Student: The target is a blue (type 1) copper domain-containing protein from Chloroflexota: MLSGVPWLTGCGGAAEPIVEMGDGVQFDPLTLTVKVGATVTWQNTSTGMVHTATGDPAAVVDPANVRLPAGAAPWDSGPIRGGGSWSYRFDLPGEYRYCCVPHELAGMVATIVVEP

The starting nanobody is: QVQLVESGGGSVQAGGSLRLSCAASGRTISTYAVAWFRQAPGKERENVAVINPSGSLTYYAESVKGRFTISRDNAKNTVYLQMNSLKPEDTAVYYCAAFELVERGGRLIPTEVYWGQGTQVTVSS

In silico complex, binder last:
């Protein structure tokens, strides 16, 4: 495909950054890279599971599953029901590791990389 | 291939206790995380409790915290859910699920989920 040239961005806009949460009990994608100031939307595409997107070390069983850049405030979607969604704006660059609280110990952990 | 069979369900009066078992066959599940889910008619499937492979970490839904205990016996390839102080609201089909984990980037990530067929728990007032 066309790529890697001194490229001007195509249509002037990036695709909406979306993370899906499905019946597979995983975030998709597991790592999403966005620019500072972007709003990420988590969509619960499952047929009846409740998920969360939780970047709060105090809310999780294993604090190693959540990591925030220095100075970043914790965040927590709370329950997102099947068919629901939740959005969050990232204003501080860095790497954000987060998880789904009900499914944390089942390995439902992911990363947002926020570039300057 | 992992097969999971739940047992120990039944009918009990409110305030009573039941112990569910989730017996695995086909492979050892000692490296799997295991969860109990429940679903009542017309409601979403609810994660009730999760236990990590070693048994050192557990999670409980707020609705069951203090009343239910998840545990595992890896030598028997079995996970348990002890349910005490049962309430009519606990009436549901209970399912166990085993999450096959692989290490990736320093984290354990699920690659497969195996489900049991469920066992009915009925709590009458």
């Amino acid at each position: 495909m066309l790529s890697g040239v001194p490229w001007l961005t195509g249509c002037g806009g990036a695709a909406e950054p979306i993370v899906e949460m499905g019946d597979g009990v995983q975030f998709d994608p597991l790592t999403l890279t966005v620019k500072v100031g972007a709003t990420v939307t988590w969509q619960n595409t499952s047929t009846g599971m409740v998920h969360t997107a939780t970047g709060d070390p105090a809310a999780v069983v294993d604090p190693a599953n959540v990591r925030l850049p220095a100075g970043a405030a914790p965040w927590d979607s709370g329950p997102i029901r099947g068919g629901g969604s939740w959005s969050y704006r990232f204003d501080l660059p860095g790497e954000y590791r987060y998880c789904c609280v009900p499914h944390e110990l089942a390995g439902m952990v992911a990363t947002i990389v926020v570039e300057p | 291939q992992v097969q999971l069979v739940e047992s120990g369900g039944g009918s009990v009066q409110a305030g009573g206790s039941l112990r569910l078992s989730c017996a695995a066959s086909g492979r050892t599940i000692s490296t799997y995380a295991v969860a109990w889910f429940r679903q009542a008619p017309g409601k979403e499937r609810e994660n009730v409790a999760v236990i990590n492979p070693s048994g050192s970490l557990t999670y409980y839904a707020e609705s069951v915290k203090g009343r239910f205990t998840i545990s595992r016996d890896n030598a028997k390839n079995t996970v348990y859910l002890q349910m005490n102080s049962l309430k009519p609201e606990d009436t549901a089909v209970y399912y166990c699920a085993a999450f096959e984990l692989v290490e990736r980037g320093g984290r354990l990530i699920p690659t497969e989920v195996y489900w049991g067929q469920g066992t009915q728990v009925t709590v009458s007032s």

Tutor: Every structure and outcome here is a computer prediction, with no laboratory measurement behind it.

Student: Numbering each chain sequentially, the first candidate changes the binder's Val102 to Thr and Glu103 to Asp. Neither CDR3 residue steadily touches the target. What happens?

Tutor: The modelled interaction gets stronger, making this the reference, the best design so far. Neither new residue makes steady contact. Binder Ala33 now meets target Ala106, while binder Glu44 loses a hydrogen bond to target Gly82. The benefit may be indirect, through loop shape.

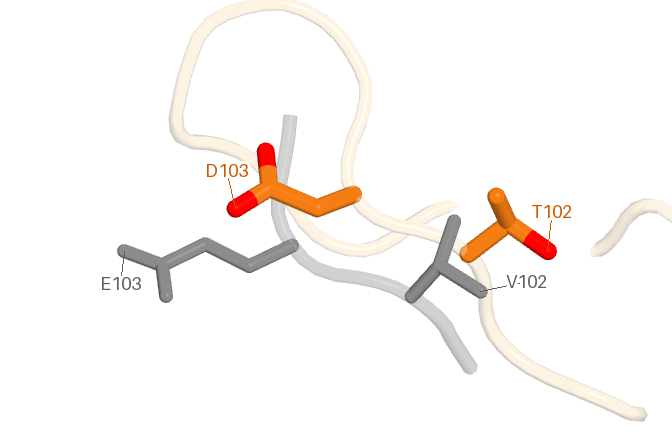
Val102 to Thr and Glu103 to Asp, with no target residue nearby; close-ups show old side chains gray, new ones orange and target residues blue. In every panel, a dashed line is a polar contact in that particular model; only those that persist from model to model count as bonds in the text.

Student: What about Gly106 to Arg in CDR3, where the glycine has no steady contact?

Tutor: That weakens the modelled interaction, so the reference stays. The arginine only grazes target Arg97. Binder Phe37 gains target His103, but binder Ala33 loses target Ala106. Perhaps the loop loses flexibility for little return.

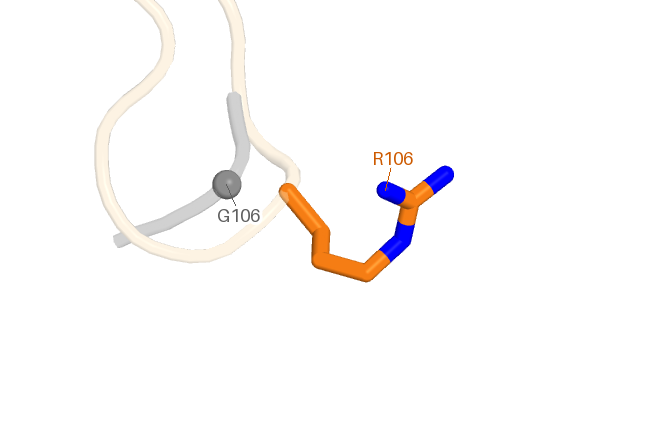
Gly106 to Arg, with no target residue close enough to draw.

Student: Suppose we change Leu101 to Trp and Ile109 to Met. The leucine brushes target Ala106, and the isoleucine rests on target Leu30.

Tutor: The modelled interaction is far weaker, with no reliable binding arrangement. Tryptophan may be too bulky there, but either replacement could be responsible.

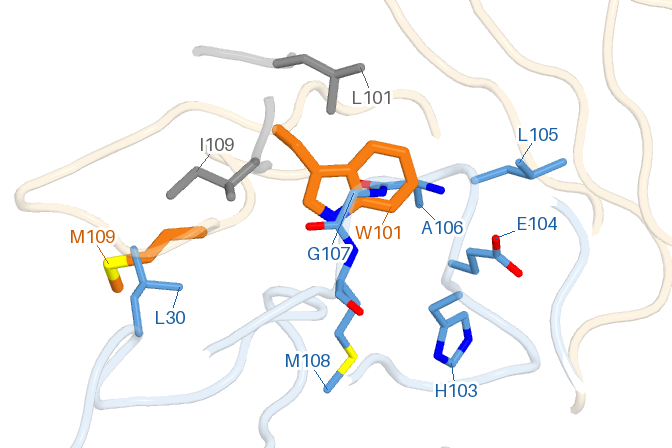
Leu101 to Trp and Ile109 to Met, overlaid on the reference pose near target Leu30 and Ala106.

Student: Next are Phe99 to Leu and Arg107 to Ser, both in CDR3. Phe99 lies against target Val25 and Ala106; Arg107 hydrogen-bonds to target Asn65 and touches Arg97 and Val109.

Tutor: Modelled strength drops sharply, and the binder cannot be placed with confidence. Both side chains shrink, plausibly giving up hydrophobic coverage and polar reach together.

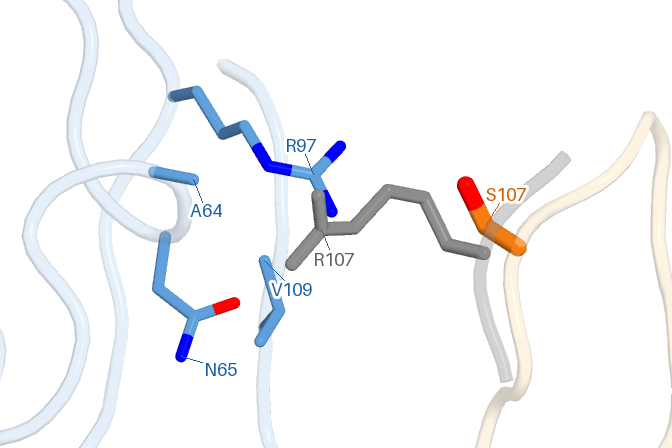
Arg107 to Ser, near target Asn65, Arg97 and Val109.

Student: And Leu57 to Ile with Val113 to Ile? Leu57, in CDR2, contacts target Val61 and Leu105, while Val113, in CDR3, just reaches target Gly24.

Tutor: The result is a much weaker modelled interaction. Ile57 keeps both partners and Ile113 packs against target Gly24 and Val25, but binder Tyr59 loses target Val61 and binder Ala33 loses target Ala106. Isoleucine branches nearer the backbone than leucine, which might disturb neighboring Tyr59.

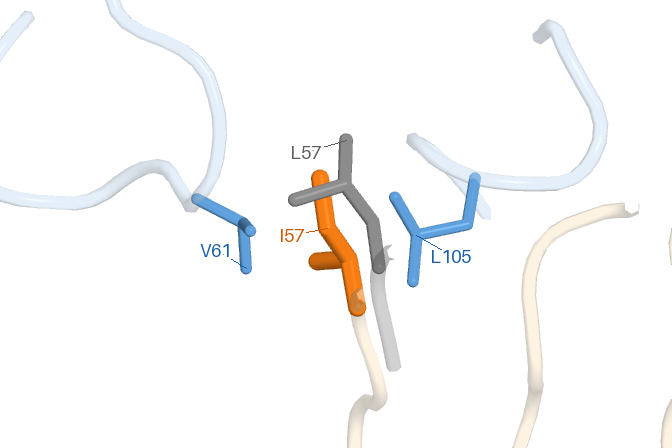
Leu57 to Ile, beside target Val61 and Leu105.

Student: How about Phe99 to Val and Leu101 to Gly? Both touch target Ala106, the leucine only lightly, and Phe99 also covers Val25.

Tutor: The modelled interaction weakens greatly. Val99 keeps target Ala106 but loses Val25, and Gly101 has no steady partner. Less hydrophobic coverage and a floppier loop could both contribute.

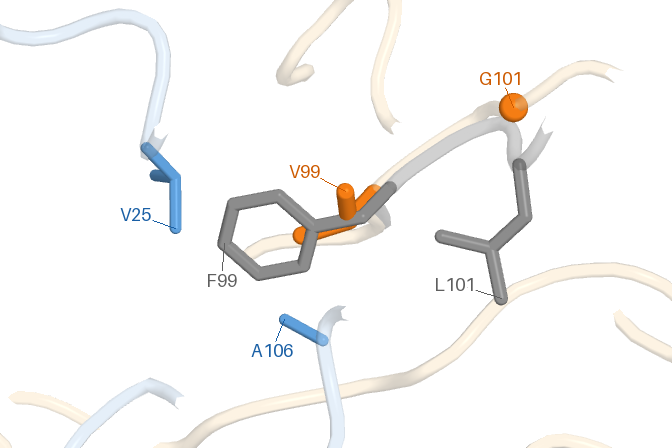
Phe99 to Val and Leu101 to Gly, near target Val25 and Ala106.

Student: Take Phe99 to Leu with Pro110 to Trp. Both original residues sit against target Val25 and Ala106, and the CDR3 proline also meets target Gly107.

Tutor: This is far weaker in the model, and the binder docks differently. Leu99 moves to target Val61. Trp110 contacts target Val60, Val61 and Leu105, and hydrogen-bonds to the backbone at Ala59 and Val101. These new contacts apparently cannot replace the original fit.

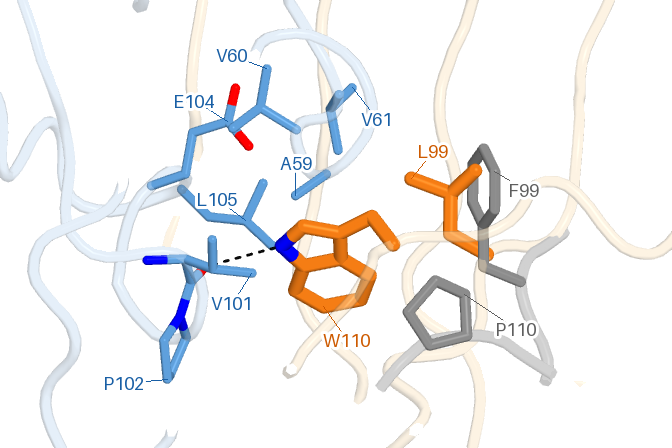
Phe99 to Leu and Pro110 to Trp, with the old binder overlaid, near target Ala59, Val60, Val61 and Leu105.

Student: What if Leu57 to Ile accompanies Arg107 to Tyr? Leu57 touches target Val61 and Leu105; Arg107 touches target Asn65, Arg97 and Val109.

Tutor: The modelled interaction becomes much weaker. Ile57 retains only target Leu105, and Tyr107 only target Arg97. Binder Phe37 gains target His103, but binder Asn47 loses its hydrogen bond to target Pro102, and binder Tyr59 again loses Val61. Removing the like-charge pairing with Arg97 seems insufficient compensation. Ile57 is suspect, though it never appears alone.

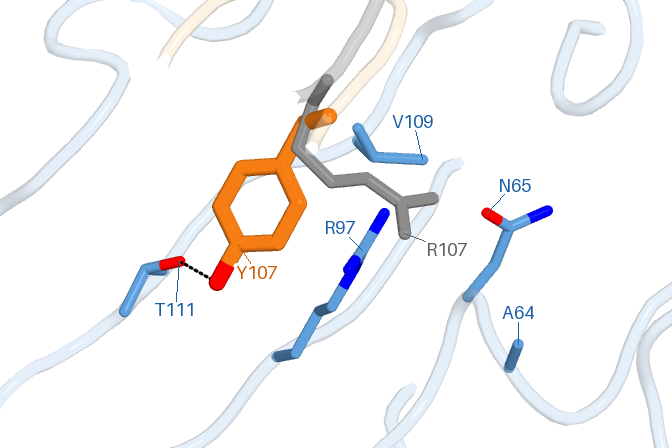
Arg107 to Tyr, near target Asn65, Arg97 and Val109.

Student: Now Glu100 to Asp and Thr102 back to Val, where neither CDR3 residue has a steady target contact?

Tutor: The pair gives a weaker modelled interaction. The new residues also lack steady partners, and binder Ala33 loses target Ala106. Direct contacts do little to explain this; loop shape may matter.

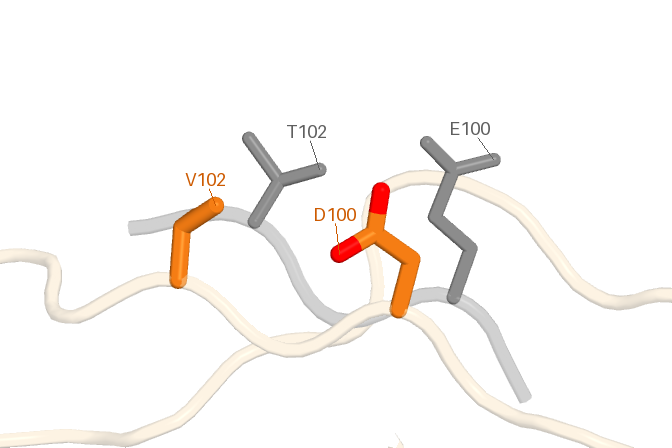
Glu100 to Asp and Thr102 to Val, with no target residue close enough to draw.

Student: In CDR2, consider Val50 to Ala and Tyr59 to Val. Val50 meets target Leu105, and Tyr59 spans target Val61, Val101 and Pro102.

Tutor: Modelled strength falls steeply, leaving no dependable pose. The smaller side chains probably leave that hydrophobic patch poorly covered.

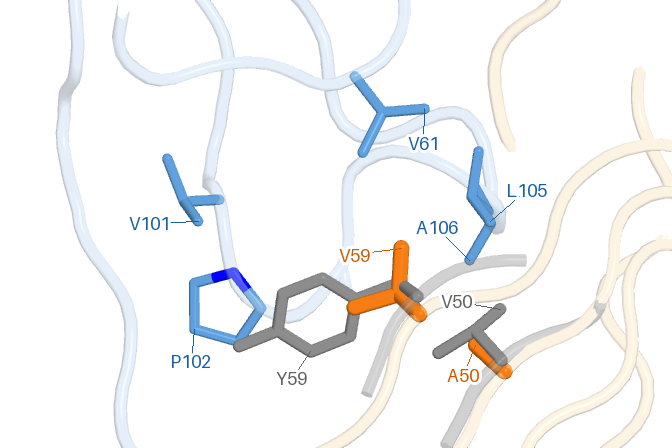
Val50 to Ala and Tyr59 to Val, near target Val61, Val101, Pro102 and Leu105.

Student: What of Asp103 to Tyr with Pro110 to Ile? The aspartate has no steady partner; the proline contacts target Val25, Ala106 and Gly107.

Tutor: They make the modelled interaction weaker. Tyr103 finds no steady partner either. Ile110 keeps target Ala106 and Gly107 and forms a backbone hydrogen bond to Gln26, but loses Val25. Binder Phe37 and Asn47 gain packing against target His103 and Pro102, respectively. Losing proline's rigidity may outweigh these gains.

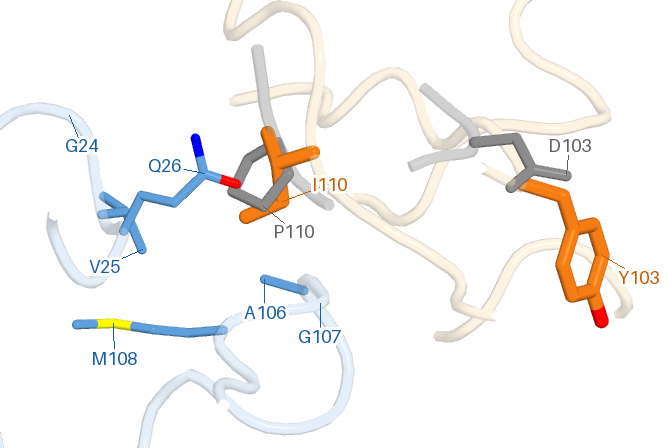
Asp103 to Tyr and Pro110 to Ile, with target Val25, Gln26, Ala106 and Gly107.

Student: Then there is Ala33 to Trp with Val113 to Glu. Ala33, in CDR1, touches target Ala106, and Val113 skims target Gly24.

Tutor: The modelled interaction gets far weaker, and no convincing complex emerges. Tryptophan could crowd a space suited to alanine, or glutamate could bring charge too near the nonpolar target Val25.

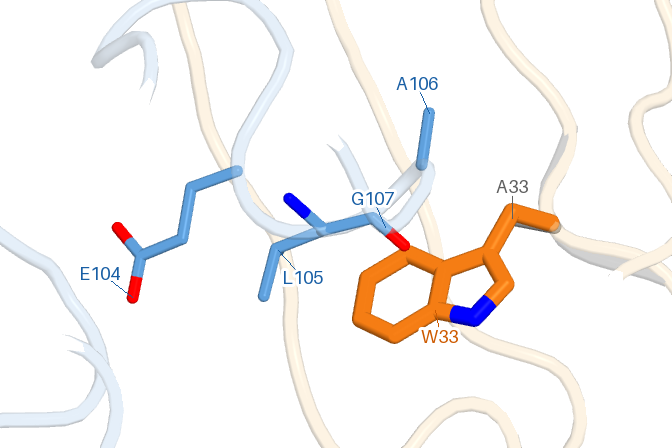
Ala33 to Trp, overlaid on the reference pose near target Leu105 and Ala106.

Student: How do Phe99 to Trp and Pro110 to Gly fare, given that both originals contact target Val25 and Ala106?

Tutor: Modelled strength is greatly reduced, and the placement is uncertain. A larger ring may not fit, while glycine removes proline's packing surface and backbone restraint.

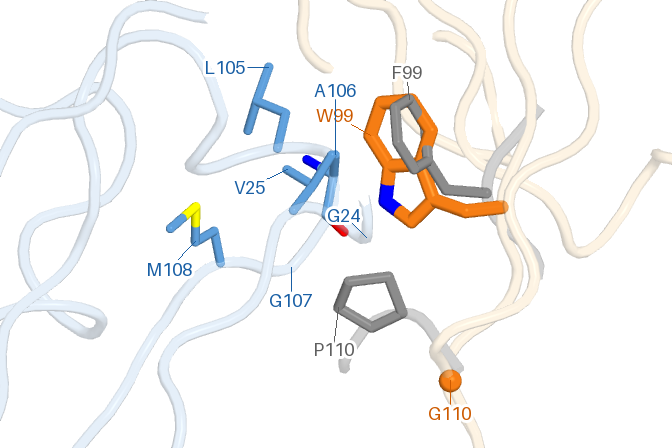
Phe99 to Trp and Pro110 to Gly, overlaid on the reference pose near target Val25, Ala106 and Gly107.

Student: And at those same contacts, Phe99 to Trp with Pro110 to Thr?

Tutor: Again the modelled interaction is much weaker, without a trustworthy pose. Threonine offers no rescue, but both candidates add tryptophan and remove proline, so the causes remain entangled.

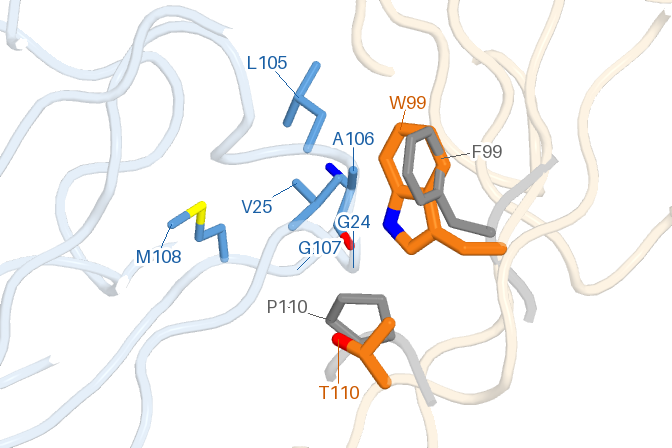
Phe99 to Trp and Pro110 to Thr, overlaid on the reference pose near target Val25, Ala106 and Gly107.

Student: What about Ile109 to Arg with Val113 to Ile? Ile109 leans on target Leu30, and Val113 grazes target Gly24.

Tutor: The modelled interaction strengthens, and this becomes the reference. Arg109 keeps target Leu30 and hydrogen-bonds to the backbone of target Val109, probably using its long stem for packing and its tip for bonding. Ile113 lies against target Gly24 and Val25. Either replacement may help, and Ile113's presence here adds to the suspicion of Ile57 in their earlier pairing.

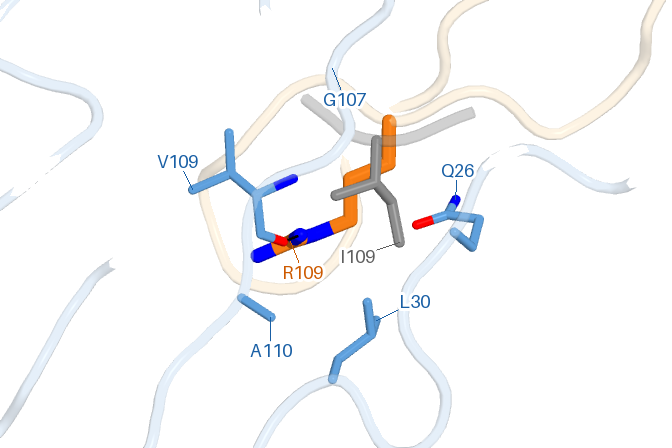
Ile109 to Arg, near target Leu30 and Val109.

Student: On this reference, what does Gly106 to Arg do? The glycine still has no steady partner.

Tutor: This time the modelled interaction gets stronger, giving a new reference. Arg106 packs against target Val109, despite the like charge of nearby Arg97. Binder Arg107 leaves target Asn65, Arg97 and Val109 and hydrogen-bonds to the backbone of Gly24. Binder Phe37 and Asn47 both gain target His103. The same replacement hurt earlier, so Arg109, Ile113 or both probably allow this rearrangement.

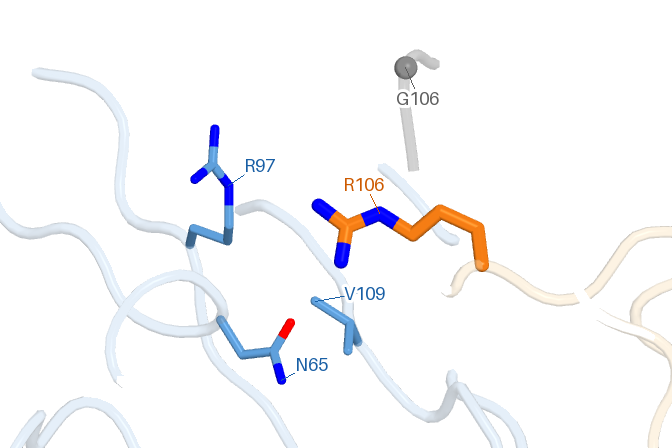
Gly106 to Arg, with the old binder overlaid, near target Asn65, Arg97 and Val109.

Student: Which design is best overall?

Tutor: That last one, whose modelled interaction is confidently placed and far stronger than at the start. It carries Val102 to Thr, Glu103 to Asp, Gly106 to Arg, Ile109 to Arg and Val113 to Ile: QVQLVESGGGSVQAGGSLRLSCAASGRTISTYAVAWFRQAPGKERENVAVINPSGSLTYYAESVKGRFTISRDNAKNTVYLQMNSLKPEDTAVYYCAAFELTDRGRRLRPTEIYWGQGTQVTVSS

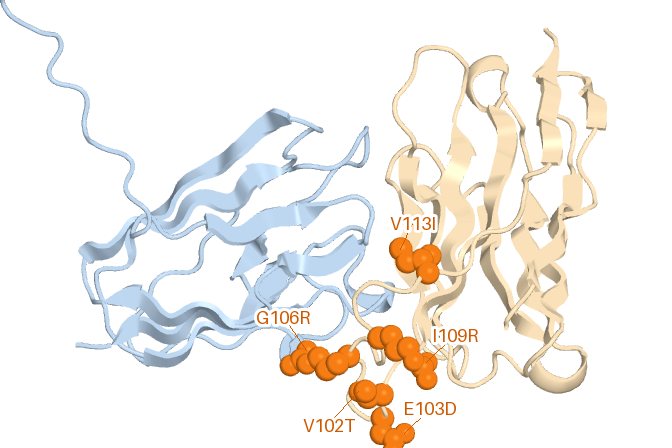
The final complex, with the target pale blue, the binder pale orange and side chains that differ from the start as orange spheres.

Student: So what does this target want from a binder?

Tutor: The predictions favor closely fitted hydrophobic side chains. Binder Phe99 covers target Val25 and Ala106, with Ile113 against Gly24 and Val25. Binder Val50, Leu57 and Tyr59 share the patch formed by target Val61, Val101, Pro102 and Leu105. The rigid binder Pro110 ends up against target Leu30.

The framework contributes too: binder Phe37 and Trp115 meet target His103 and Met49, Asn47 hydrogen-bonds to target Pro102's backbone, and Glu44 forms a salt bridge with target Arg81.

In CDR3, the predictions favor long, polar side chains. Binder Arg107 bonds to the backbone of target Gly24 and Val25, and Arg106 covers target Val109, though it helps only after Arg109 and Ile113 arrive. Arg109 itself keeps no clear contact in the final complex.

They disfavor resizing Phe99, replacing Pro110 or Arg107, shrinking Val50 and Tyr59, isoleucine at 57, and tryptophan at 33 or 101. All those warnings come from paired replacements, so individual blame remains uncertain.